Researcher: Which surface of the proline-rich 28 kDa antigen from Nocardiaceae does this minibinder cover?

Target: MTTREQSMQSVLQQQGVELVPVHLDECARFGLELPALPGWDLVPAHLFPHATAVLCSPADAVDGFVPNAAVLTGKLTRSLDPQTLLACGFGDSRALPEWIDVSYDRDPFCGLPSVSVAGRYEWDGRTLFARTRYVVVHHIVDQYLVQLTVTLPERVRSRLAWAADEFVDEVRIGRN

Starting binder: RREENAEIAEKMLKKFVEEAEEIAEENKGEPEDVVREKVADLFSERFKDIVKGDNGDSQLILAAINKFLTVYYKIFG

The two are predicted to dock like this:
């Protein structure tokens, strides 16, 4: 099995499935509730219309890089095996330039199929730390993939680890 | 594949940076809120262009967010 070379886009294309971005209001219907991040700003929604939500901390910028937390939620045009989707999350992260795993798990989250992965990688001449969680949600007849990603300069990972933990681990999903 | 998509995104983002800086210069006498709205409109349009053709590539979306925030806060502090 060669999961390192498979991207989410590649798997979706092979299956003839699209991932359609959904607004935060639709996500509330399946119980998505974002934690507050004290000191972080909610980015105006119109700046990133294909993201469900973006938070950032300009006060913690390092050499111009702004720490950020993103929610990317997509509705699948046809349901897929959750494990097929979740395997792509490791592959997508591990394909980033110079990626090094820090941690990962396949534990369910909120009772839902989930994986998380954290690591370091190189971007635009910077060393970044990213922590990502994927959660597969079934609601009525629809399937959604929820992705939560916090991206920080590695230099400030220890100081901002609380925000990555809060955003990725304290989100609530699945009341419906 | 991921590297190829990131390279395409970087090229598009360099153009967007130039366009955003041109808007700021062309409107240097305007209230900051007016310039913010024009730059936001440009970013929204160009972000849609980046993600339109391959909507399942979350790493492209995240890279665009990283770059847009860097540029946006460089212009507006």
């Amino acid at each position: 099995m060669t999961t390192r070379e498979q991207s989410m886009q590649s798997v979706l294309q092979q299956q003839g499935v699209e991932l359609v971005p959904v607004h935060l209001d639709e996500c509330a219907r399946f119980g998505l509730e974002l934690p507050a991040l004290p000191g972080w700003d909610l980015v105006p929604a119109h700046l990133f219309p294909h993201a469900t939500a973006v938070l950032c901390s300009p006060a913690d910028a390092v050499d111009g890089f702004v720490p950020n937390a993103a929610v990317l939620t997509g509705k699948l045009t046809r349901s897929l095996d959750p494990q097929t989707l979740l395997a792509c999350g490791f592959g997508d992260s591990r394909a980033l330039p110079e990626w090094i795993d820090v941690s990962y798990d396949r534990d369910p989250f909120c009772g839902l199929p989930s994986v998380s992965v954290a690591g370091r990688y190189e971007w635009d001449g910077r060393t970044l730390f990213a922590r990502t969680r994927y959660v597969v949600v079934h609601h009525i007849v629809d399937q959604y993939l929820v992705q939560l990603t916090v991206t920080l300069p590695e230099r400030v990972r220890s100081r901002l680890a609380w925000a990555a933990d809060e955003f990725v681990d304290e989100v609530r999903i699945g009341r419906n | 594949r991921r590297e190829e998509n990131a390279e395409i995104a970087e090229k598009m983002l360099k153009k967007f940076v130039e366009e955003a800086e041109e808007i700021a210069e062309e409107n240097k006498g305007e209230p900051e809120d007016v310039v913010r709205e024009k730059v936001a409109d440009l970013f929204s349009e160009r972000f849609k262009d980046i993600v339109k053709g391959d909507n399942g590539d979350s790493q492209l979306i995240l890279a665009a967010i990283n770059k847009f925030l860097t540029v946006y806060y460089k212009i507006f502090g």

Modeller: It covers a face of strands and its bordering loops. The binder's second helix lies against the target from H46 to H50, while its third crosses target V54, N68 and L72 and reaches W123. The structures and every effect on binding are computed judgments about the interface, with nothing measured. Each step is compared with the best design so far, the reference.

Researcher: What happens with S to W at position 44 and Y to N at position 73?

Modeller: The pair is predicted to bind worse and is dropped. Binder W44 trades a hydrogen bond to the target's H46 backbone for contact with P49 and H50, which binder F47 loses. Binder N73 keeps target V66 but gives up C56 and P58. Either replacement could be responsible.

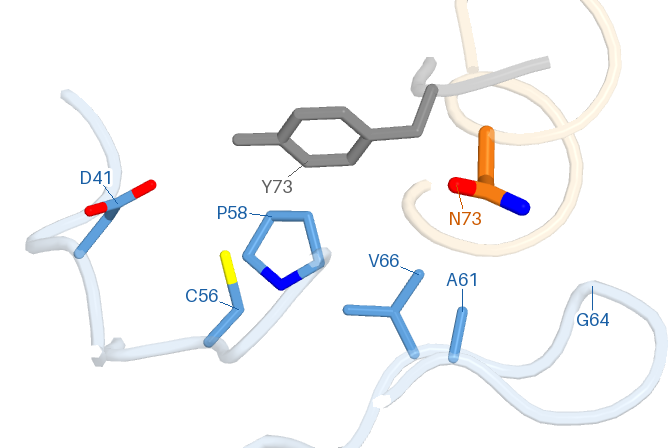
Y to N at position 73, with the old side chain gray, the new orange, and target residues including C56, P58 and V66 blue. Throughout, dashed lines are the polar contacts of just the one model drawn; some don't hold up in repeat predictions, and the text doesn't count them.

Researcher: And S to Y at position 44 with I to W at position 65?

Modeller: Predicted affinity is far lower, so the reference stands. Binder I65 originally nestles against target F48 and V54, where tryptophan may be too bulky. However, neither new side chain can be placed reliably, so the cause is uncertain.

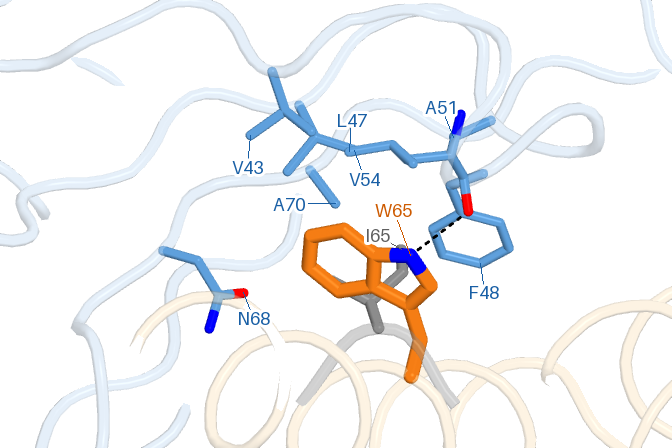
I to W at position 65, near target F48, V54 and N68.

Researcher: What about E to V at position 10 and F to V at position 68?

Modeller: Predicted affinity is about the same, and neither is kept. Binder position 10 has no lasting target contact either way. Binder V68 still touches target F48 and adds L47, suggesting that a ring is unnecessary here.

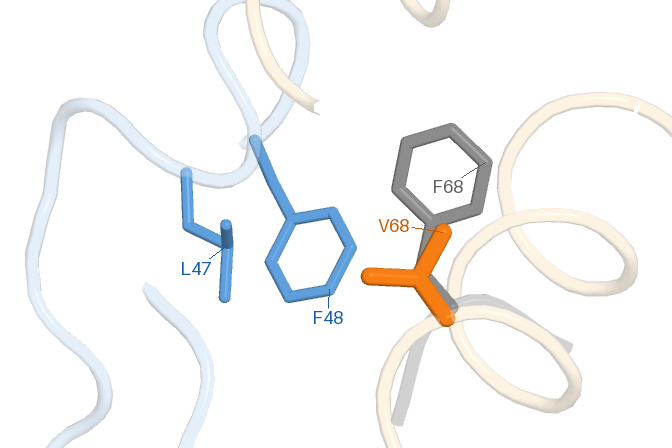
F to V at position 68, beside target L47 and F48.

Researcher: Y to F at position 72?

Modeller: It is expected to leave affinity roughly unchanged, so tyrosine stays. Without its hydroxyl, this third-helix residue no longer rests on target L47, a contact that appears dispensable.

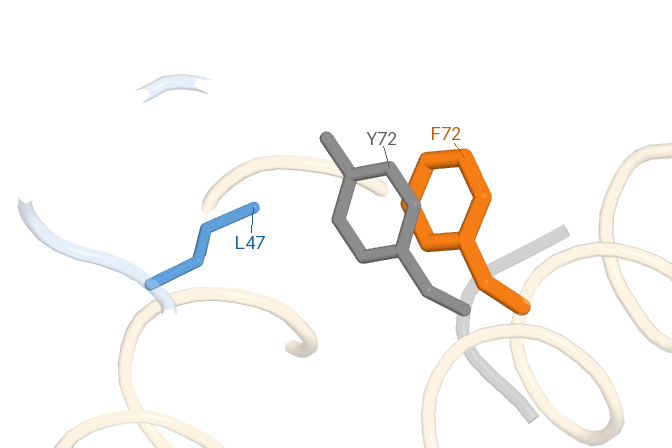
Y to F at position 72, near target L47.

Researcher: How does F to Y at position 47 fare?

Modeller: It is predicted to bind more weakly and is set aside. Binder F47 lies against target F48, P49 and H50, whereas tyrosine retains only F48. Binder K48 also loses target P49. The added hydroxyl may be poorly accommodated against this largely nonpolar loop.

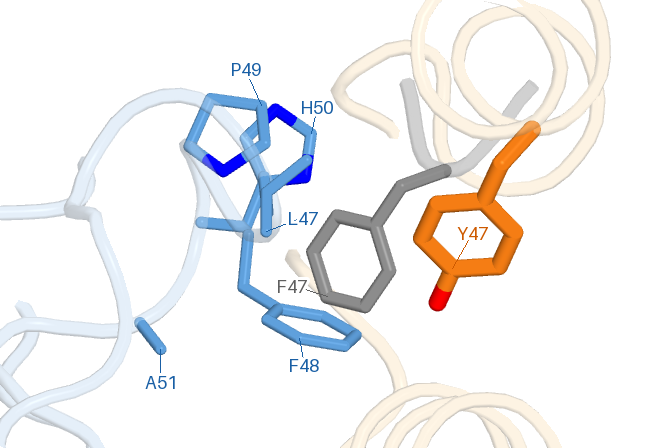
F to Y at position 47, by target F48, P49 and H50.

Researcher: And T to E at position 70?

Modeller: This replacement is expected to enhance affinity and enters the reference. Threonine only grazes the target loop from G64 to V66. Glutamate rests on target G64 and forms a salt bridge with R126, which plausibly outweighs repulsion from nearby D124. Binder R2 and N55 also gain contacts.

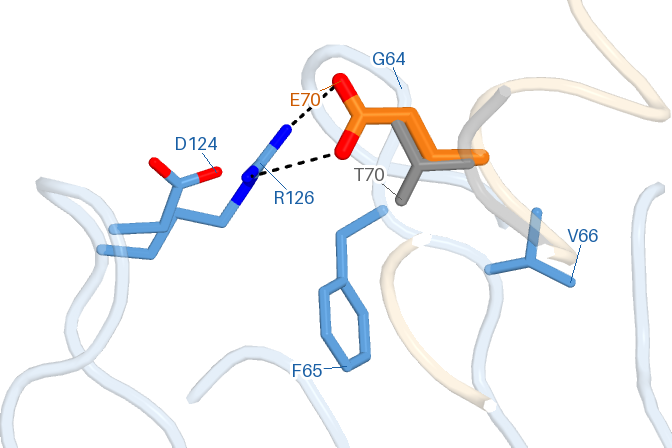
T to E at position 70, with target G64, D124 and R126.

Researcher: What of R to M at position 2 with K to E at position 67?

Modeller: The variant is predicted to bind about as well and is not retained. The binder loses the salt bridges from R2 to target D92 and from K67 to target D124, and its E67 now sits near that like charge. The contacts do not explain this tolerance.

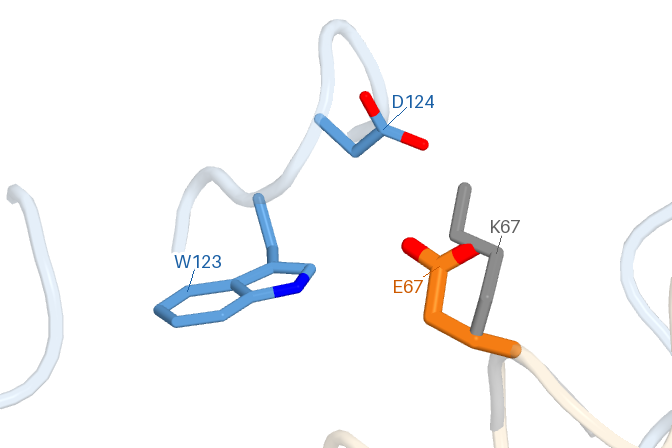
K to E at position 67, near target W123 and D124.

Researcher: F to H at position 47, together with E to N at position 70?

Modeller: They are predicted to bind far worse, leaving the reference intact. Binder H47 still meets target F48 and P49 but is more polar than phenylalanine. Binder N70 hydrogen-bonds to the target's G64 backbone but forfeits the R126 salt bridge. Both changes may contribute.

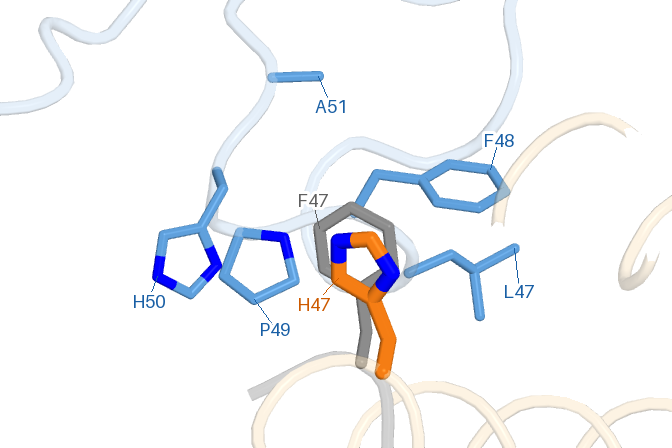
F to H at position 47, by target F48, P49 and H50.

Researcher: How about N to M at position 55 and N to R at position 66?

Modeller: Together they are expected to reduce affinity, so both are dropped. In the binder's loop, M55 exchanges hydrogen bonds to the backbone of target V17 and L19 for packing around L19, P21 and L72. Binder R66 hydrogen-bonds to target Y121 instead of N68. Their effects cannot be separated in this step.

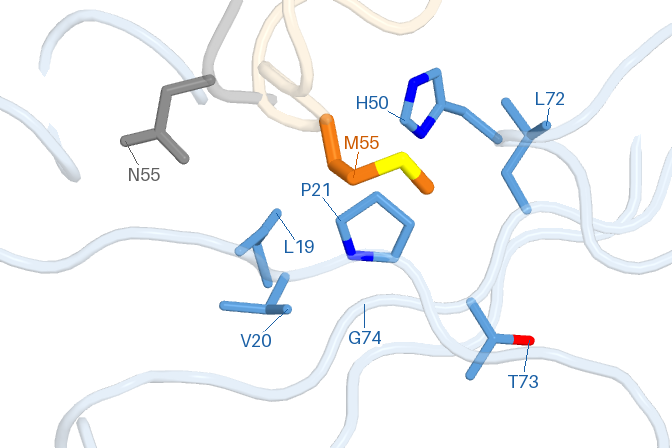
N to M at position 55, with the old binder overlaid on the new pose, near target L19, P21 and L72.

Researcher: What follows from A to E at position 40 and F to M at position 68?

Modeller: Predicted affinity is higher, and both carry forward. Where alanine scarcely reaches the target, binder E40 lies along target H46 and L47 and hydrogen-bonds to the histidine. Binder M68 preserves the contact with target F48. The new bond is a plausible cause, though neither replacement is assessed alone.

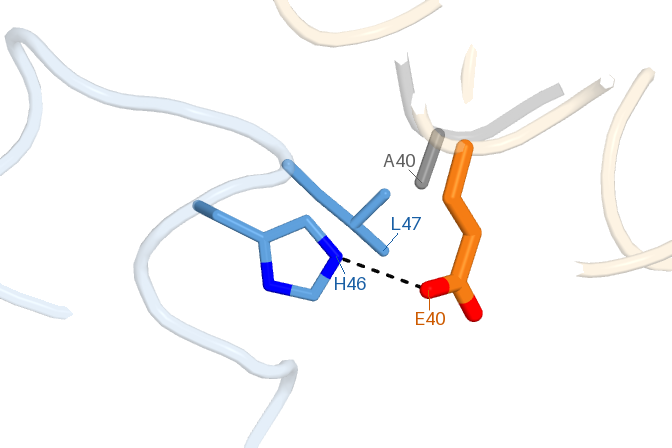
A to E at position 40, beside target H46 and L47.

Researcher: And N to K at position 55?

Modeller: Predicted affinity holds about level, so asparagine stays. Lysine gives up the hydrogen bonds to target V17 and L19 and merely brushes Q9, to which binder D54 now bonds. The old loop contacts seem either minor or replaceable.

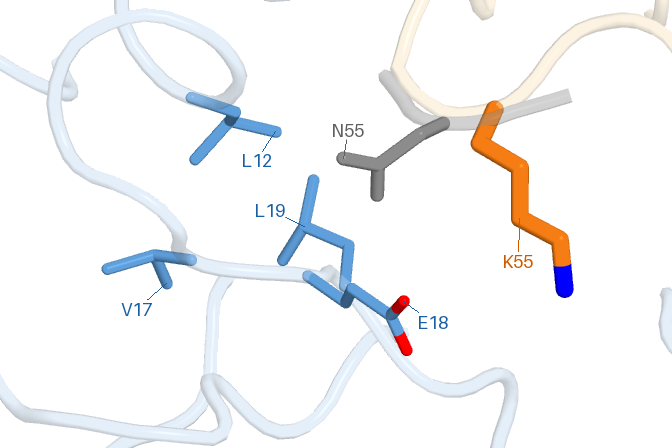
N to K at position 55, with target L12, V17, E18 and L19.

Researcher: G to N at position 77?

Modeller: No real change in affinity is expected, and glycine remains. This is the binder's C-terminus, where neither residue holds a contact with the target.

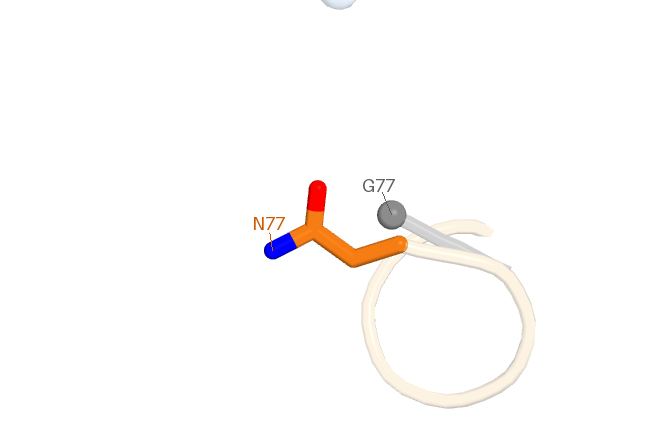
G to N at position 77, with no target residue close enough to show.

Researcher: What does F to I at position 43 do?

Modeller: The variant is predicted to bind more tightly and becomes the reference. Phenylalanine touches target L47, while isoleucine meets both L47 and F48. Nearby, binder S44 gains target P49, and binder F47 shifts from target H50 to A51. The smaller, branched side chain may seat the second helix more snugly.

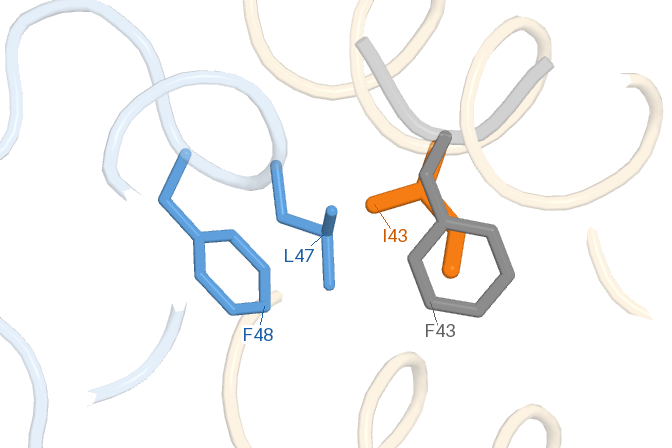
F to I at position 43, against target L47 and F48.

Researcher: And N to Y at position 66?

Modeller: It is predicted to bind similarly and is not adopted. Tyrosine replaces the hydrogen bond to target N68 with bonds to Y121 and T151, while binder K67 loses target W123. The gains and losses may cancel.

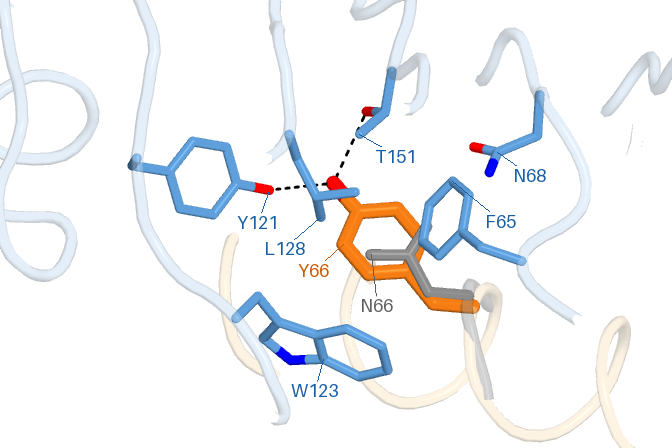
N to Y at position 66, among target F65, N68, Y121, W123 and T151.

Researcher: What about R to F at position 2 with D to V at position 54?

Modeller: This pair is predicted to bind better, and both are kept. Binder position 2 moves from target S7 to W123, which binder L60 now also touches. Binder D54 only skims target Q9, and valine makes no stable contact. Nonpolar packing around the tryptophan may explain the gain, but either replacement could contribute.

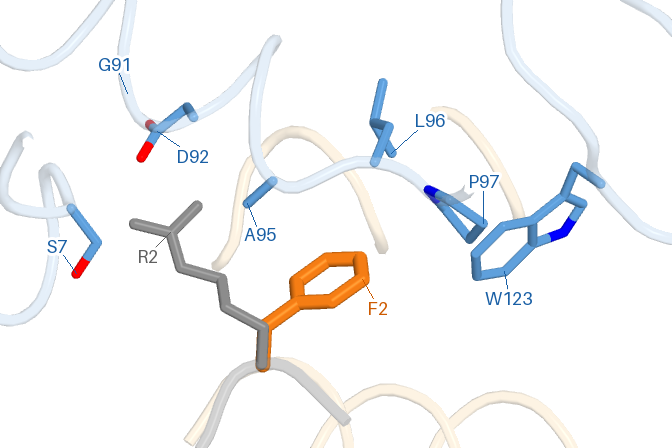
R to F at position 2, with target S7, D92, L96 and W123.

Researcher: Which design ranks highest overall?

Modeller: The one carrying F2, E40, I43, V54, M68 and E70. It is predicted to bind far more tightly than the start, with a confidently modelled interface.

Its sequence: RFEENAEIAEKMLKKFVEEAEEIAEENKGEPEDVVREKVEDLISERFKDIVKGVNGDSQLILAAINKMLEVYYKIFG

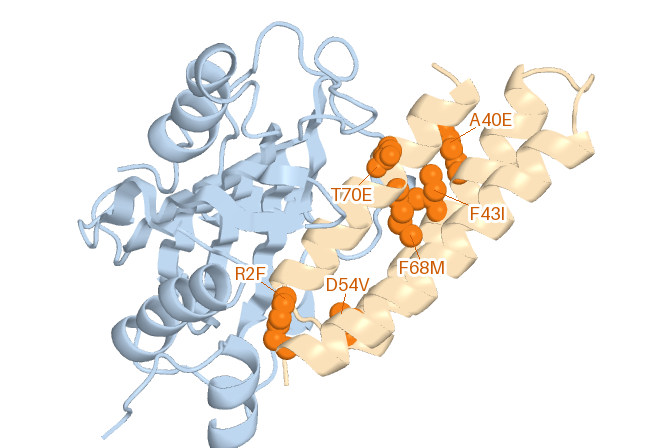
The final complex, with the target pale blue, the binder pale orange and side chains that differ from the start as orange spheres.

Researcher: So what does this target want from a binder?

Modeller: The predictions favor nonpolar side chains against target L47, F48 and P49, notably binder I43 and F47, with some latitude at position 68. Binder I61, L62, I65, L69 and Y73 cover the strands and adjoining loops, although none is varied alone. At the edges, the predictions favor glutamate at position 70 facing target R126 and, on evidence from paired replacements, glutamate at 40 by target H46 and an aromatic at 2 by target W123.

They disfavor a more polar ring at binder position 47. Less certainly, since these come in pairs, they argue against bulky aromatics at 44 and 65, asparagine at 73, and methionine at 55 combined with arginine at 66.